# Side-chain changes in a minibinder for a DUF1877 domain-containing protein

Target, a DUF1877 domain-containing protein from Streptomycetaceae: MSMIGEYLRVTAAELDRAIQDPAWALDFAEEVQDAEEESELAPTEARHFSTSKTWDMLGFLLTRADFSVDVIHGEEPFAEGEDWGYGPPRYLRSERVCLAARALRATTYDQLVSGVNPADLTKADVYPLAGAYPLGWDEPGALEWGRHWYDGLTQFFEAAAAADDAMLMWLD

Starting binder, 66 residues: GKRPLKPTKKDIEVFLKMLIGLFEQFLDWYEDFIKNNNGNDKELLKEETEPGIDKAITLYYFFFFY

The binder's N-terminal loop lies along an acidic stretch of the target that includes Asp34, Glu37 and Glu38. Helix 1 crosses target Trp145 and Trp149 and reaches Pro140. Helix 2 follows the target loop around Pro134 and Leu135 and ends near target Lys53.

The structures are computed, and every statement about binding is a prediction drawn from a modeled interface rather than a measurement.

## Trial 1: D11N

Carrying D11N, the binder is predicted to bind more weakly than the running best, here the starting design. Asp11 in helix 1 rests against target Trp149. Asparagine has a similar shape without the charge, which suggests that the carboxylate matters, but the variant has no reliably modeled placement to confirm this.

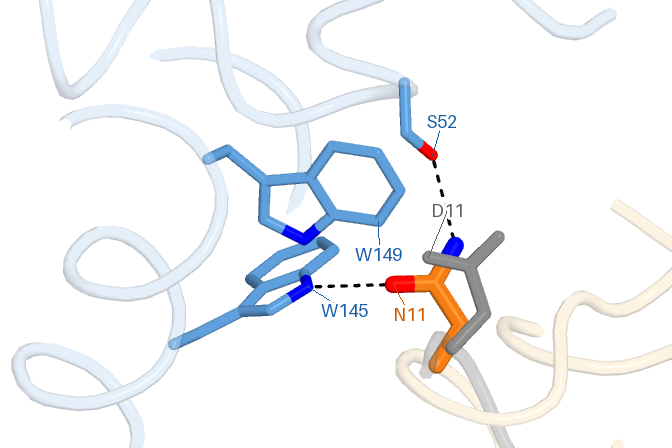
D11N beside target Ser52, Trp145 and Trp149, with the old side chain gray, the new one orange and target residues blue. Here and below, any dashes link polar atoms that lie close in one sampled model; the description keeps to bonds found in a majority of the models.

## Trial 2: L59W

With L59W, affinity for the target is expected to decrease. Leu59 in helix 2 makes a nonpolar contact with target Leu135. The much larger indole may not fit there, although the variant's position on the target is too uncertain to show a clash.

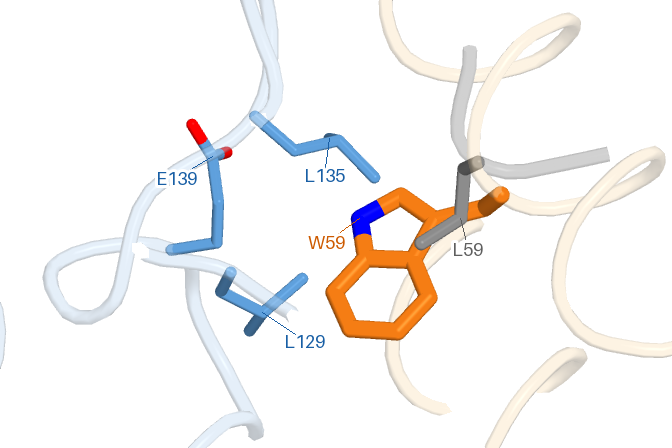
L59W with target Leu129, Leu135 and Glu139.

## Trial 3: K42I

K42I, compared with the running best, is predicted to preserve affinity. Neither lysine nor isoleucine keeps in contact with the target from this helix 2 position. A backbone hydrogen bond appears between binder Gly1 and target Ser2 without evident benefit, and Lys42 stays.

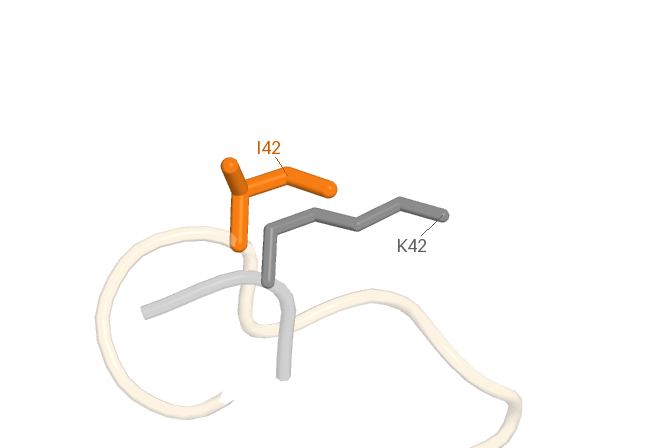
K42I, with no target residue near enough to draw.

## Trial 4: Q25F

The Q25F variant is computed to bind more weakly than the running best. Gln25 in helix 1 lies against target Pro140. Aromatic rings often stack well on proline, but this variant cannot be placed with confidence, so its contacts offer no explanation.

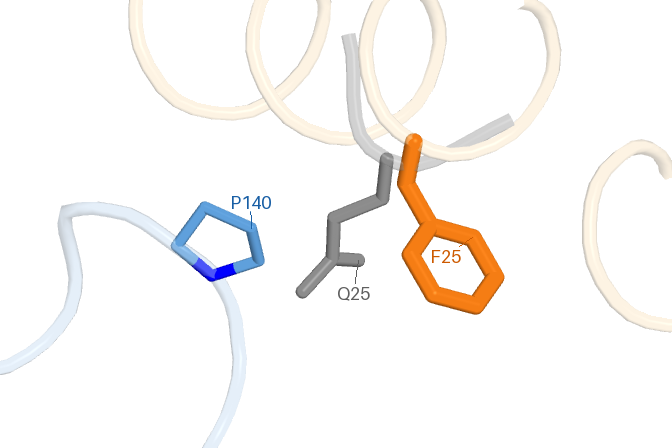
Q25F with target Pro140.

## Trial 5: L5F

L5F counts as a predicted winner for binding, by a large margin. Leu5 in the N-terminal loop only grazes target Ser2 and Lys53, whereas Phe5 settles against Ile4 and Lys53. The broad ring probably fills space that leucine leaves open, anchoring the loop. Binder Arg3 also gains a salt bridge to target Glu30, and binder Val14 reaches target Trp149. This variant becomes the running best.

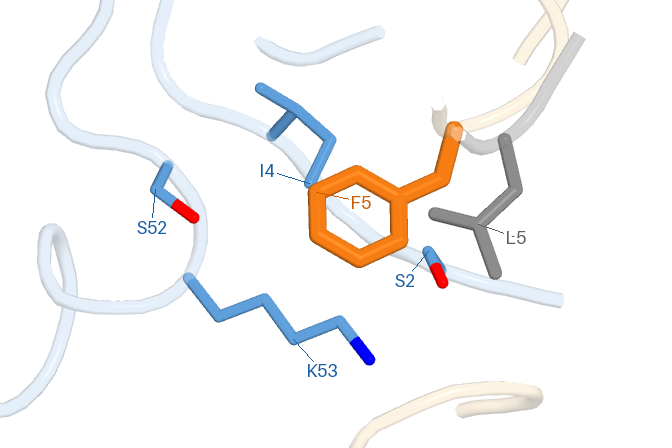
L5F with target Ser2, Ile4, Ser52 and Lys53.

## Trial 6: T58S

If we introduce T58S, we expect steady binding. Thr58 in helix 2 touches target Ala132, Pro134 and Leu135. Serine, lacking the methyl group, keeps only Leu135 of these but hydrogen-bonds to the backbone of target Tyr133, while binder Tyr66 meets target Pro128. The gains and losses may cancel, and Thr58 stays.

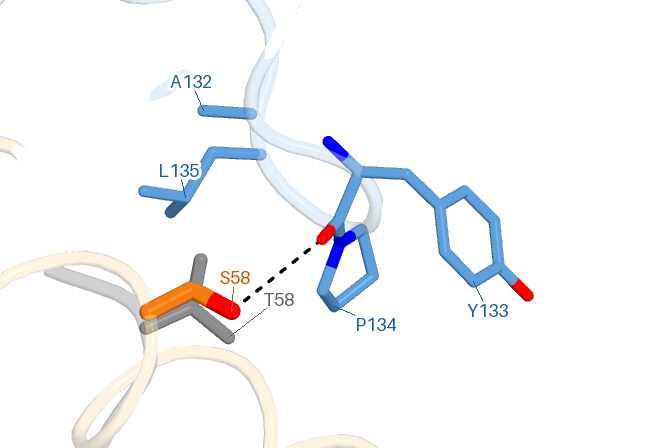
T58S with target Ala132, Tyr133, Pro134 and Leu135.

## Trial 7: R3V

Carrying R3V, the binder is predicted to be far weaker than the running best. Arg3 in the N-terminal loop forms salt bridges with target Glu30, Asp34 and Glu37 and leans on Gln33. Short, uncharged valine makes no lasting contact, so the acidic patch loses a complementary charge. Binder Lys6 also loses a salt bridge to target Glu37, and binder Val14 leaves target Trp149.

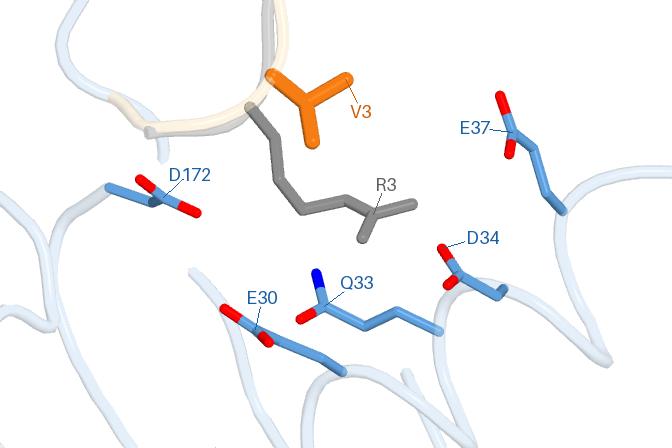
R3V with target Glu30, Gln33, Asp34, Glu37 and Asp172.

## Trial 8: L22E

L22E, compared with the running best, is predicted to reduce affinity. Leu22 in helix 1 sits on target Pro140, while glutamate puts a negative charge near target Glu139. Repulsion may shift the helix, since binder Val14, Met18 and Gln25 lose touch with target Trp149, Gly141 and Pro140, respectively. New contacts from binder Lys2 to target Glu30 and from Met18 to target Trp145 apparently do not compensate.

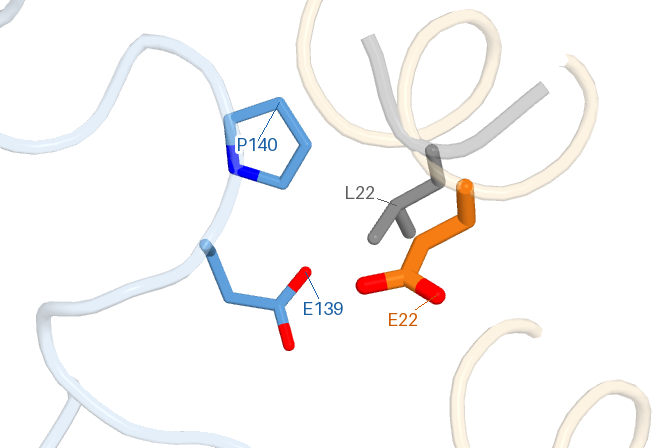
L22E with target Glu139 and Pro140.

## Trial 9: R3S

With R3S, predicted affinity falls below that of the running best. Serine merely brushes target Asp172 and gives up arginine's salt bridges to Glu30, Asp34 and Glu37. Binder Lys2 picks up Glu30, which may be why the penalty is smaller than with valine.

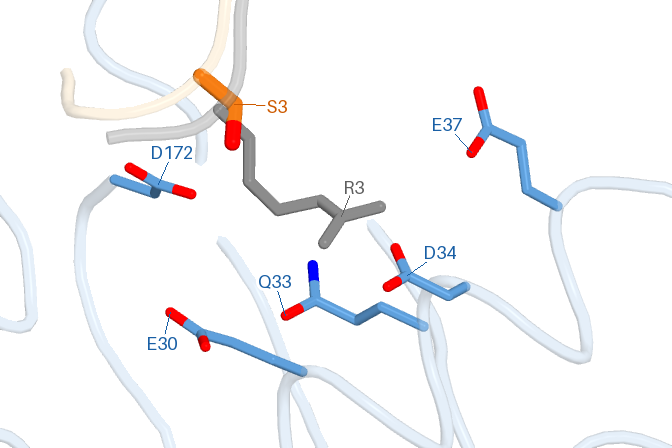
R3S with target Glu30, Gln33, Asp34, Glu37 and Asp172.

## Trial 10: V14T

The V14T variant is computed to bind about as strongly as the running best. Val14 in helix 1 contacts target Trp145 and Trp149. Threonine, similarly branched but polar, retains only Trp145, so the valine's contact with Trp149 seems dispensable. The change is not kept.

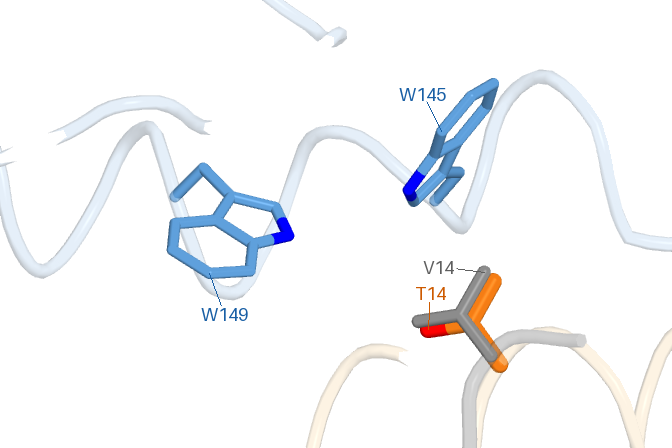
V14T with target Trp145 and Trp149.

## Trial 11: K2R

K2R counts as neutral for predicted binding. Like lysine, arginine at this loop position touches target Asp83 and hydrogen-bonds through its backbone to Asp172. It adds contact with target Leu26 and a salt bridge to Glu30, but binder Arg3 loses its own bridge to Glu30. The interaction appears simply to change hands, and Lys2 stays.

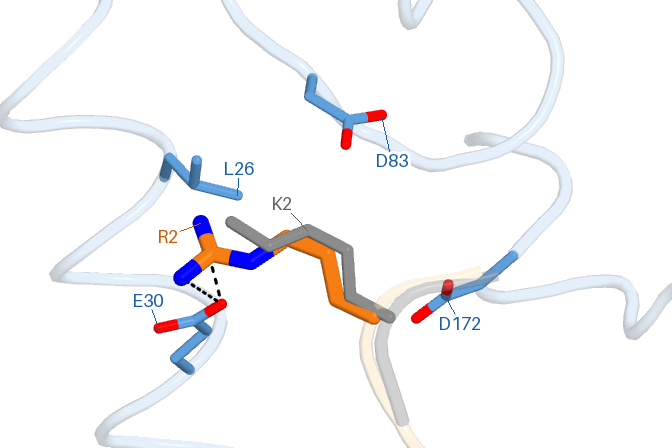
K2R with target Leu26, Glu30, Asp83 and Asp172.

## Trial 12: P51L

If we introduce P51L, we expect tighter binding. Pro51 in helix 2 has no persistent target contact, whereas leucine reaches target Pro134. The added nonpolar packing is a plausible cause, and removing a proline may also steady the helix. Binder Leu22 meanwhile moves from target Pro140 to Leu135. P51L joins L5F in the running best.

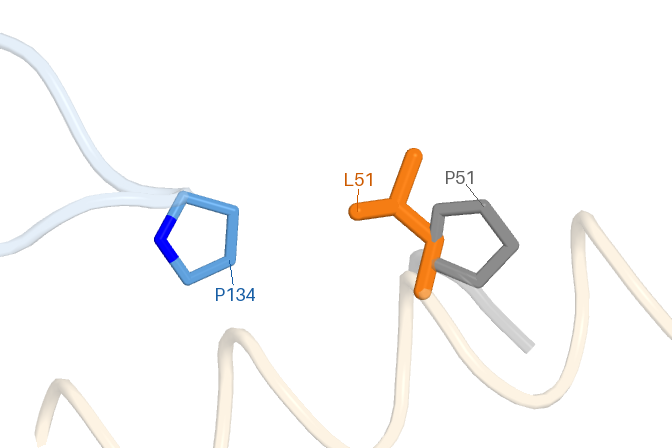
P51L with target Pro134.

## Trial 13: R3N

Carrying R3N, the binder is predicted to be weaker than the running best. Here Arg3 pairs with target Asp34 and Glu37, rests on Gln33 and hydrogen-bonds through its backbone to Asp172. Asparagine holds none of these contacts, suggesting that polarity cannot replace charge and reach.

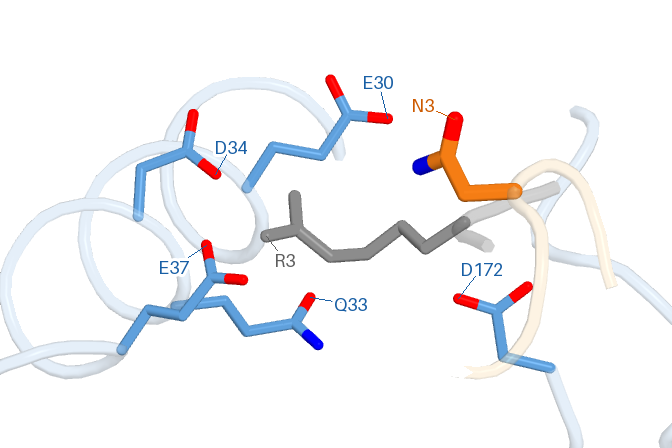
R3N with target Glu30, Gln33, Asp34, Glu37 and Asp172.

## Trial 14: V14D

With V14D, affinity is expected to stay about the same. Where valine offers target Trp145 and Trp149 a nonpolar surface, aspartate hydrogen-bonds to both and still lies against Trp145. Any gain may be offset elsewhere, as binder Lys2 and Phe65 lose hydrogen bonds to the backbones of target Asp83 and Met1, respectively. Val14 stays.

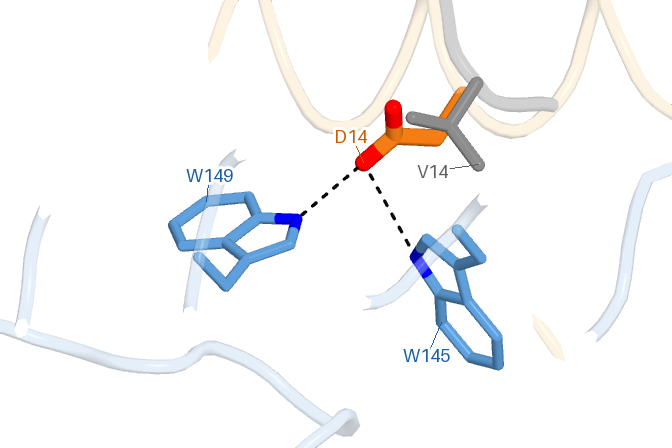
V14D with target Trp145 and Trp149.

## Trial 15: R3A

R3A, compared with the running best, is predicted to reduce affinity. Alanine loses all of arginine's contacts, including the salt bridges to target Asp34 and Glu37. Binder Lys2 also comes away from target Asp83, and binder Leu22 from target Leu135. As with valine, serine and asparagine, the likely cause is the absence of a long, positive side chain.

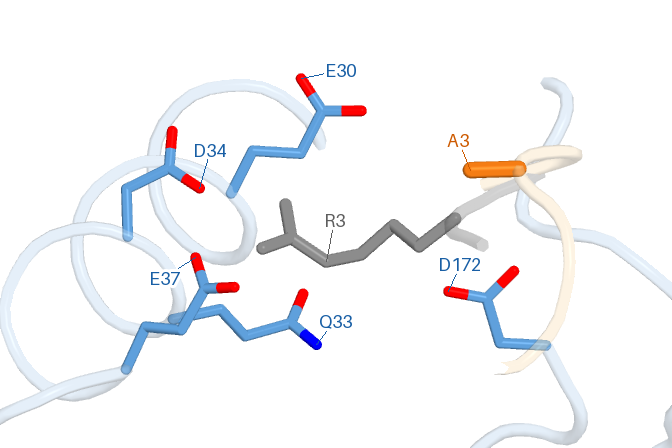
R3A with target Glu30, Gln33, Asp34, Glu37 and Asp172.

## Trial 16: K55R

The K55R variant is computed to bind about as strongly as the running best. At this helix 2 position, arginine preserves lysine's salt bridge to target Glu139 and its packing against Leu135, which may be what matters most. Target Pro134 loses contact with binder residues 55 and 51, and binder Leu22 and Phe65 lose their links to target Leu135 and Met1, at little apparent cost. Lys55 stays.

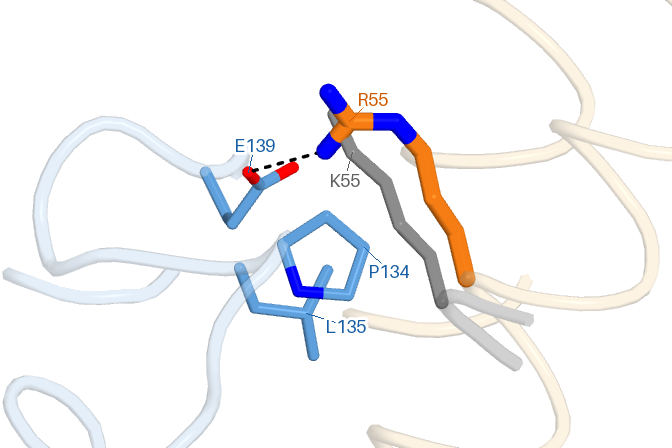
K55R with target Pro134, Leu135 and Glu139.

## Trial 17: F62V

F62V counts as a predicted winner for binding. Phe62, near the end of helix 2, lies on target Gly131 and Ala132. Valine meets target Pro128 instead and keeps the backbone hydrogen bond to Lys53. The smaller side chain may let the binder seat better: its Arg3 and Phe5 gain contact with target Glu30 and Ser2, although its Lys2 loses a hydrogen bond to target Asp83 and its Leu22 leaves target Leu135. The change is kept.

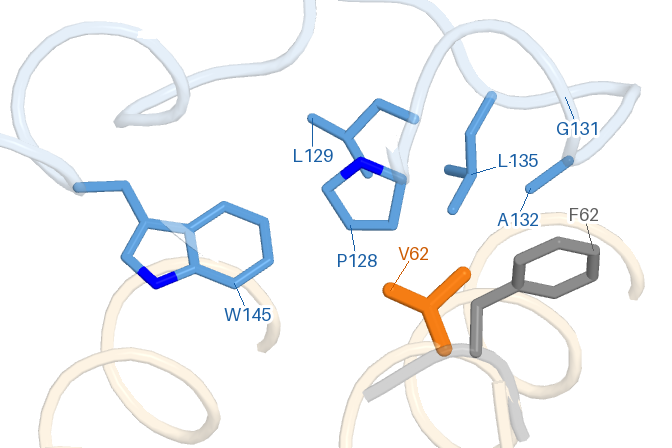
F62V with target Pro128, Leu129, Gly131, Ala132, Leu135 and Trp145.

## The best design: L5F, P51L and F62V

The best design overall has a confidently modeled interface and is predicted to bind far better than the start.

Its sequence: GKRPFKPTKKDIEVFLKMLIGLFEQFLDWYEDFIKNNNGNDKELLKEETELGIDKAITLYYVFFFY

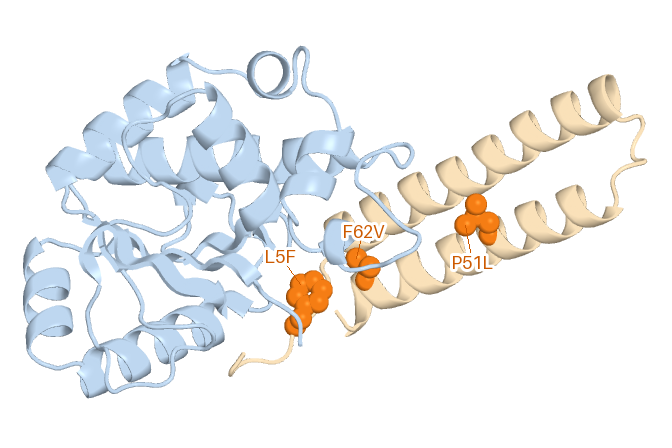
The final complex, with the target pale blue, the binder pale orange and the side chains changed by L5F, P51L and F62V as orange spheres.

## What this target wants from a binder

In the binder's N-terminal loop, the predictions favor a long, positive Arg3 facing target Glu30, Asp34 and Glu37, and an aromatic Phe5 against target Ile4 and Lys53. Along helix 2, they favor nonpolar Leu51 on target Pro134, Leu59 on target Leu135 and compact Val62 on target Pro128. Either lysine or arginine at binder position 55 can pair with target Glu139. In helix 1, they favor keeping Asp11, which in the final model hydrogen-bonds to target Ser52 and touches Trp149.

Binder positions 2, 14, 42 and 58 tolerate the changes tried. The predictions argue against shorter, uncharged residues at position 3, asparagine at 11, a negative charge at 22 near target Glu139, and bulky aromatic replacements for Gln25 or Leu59.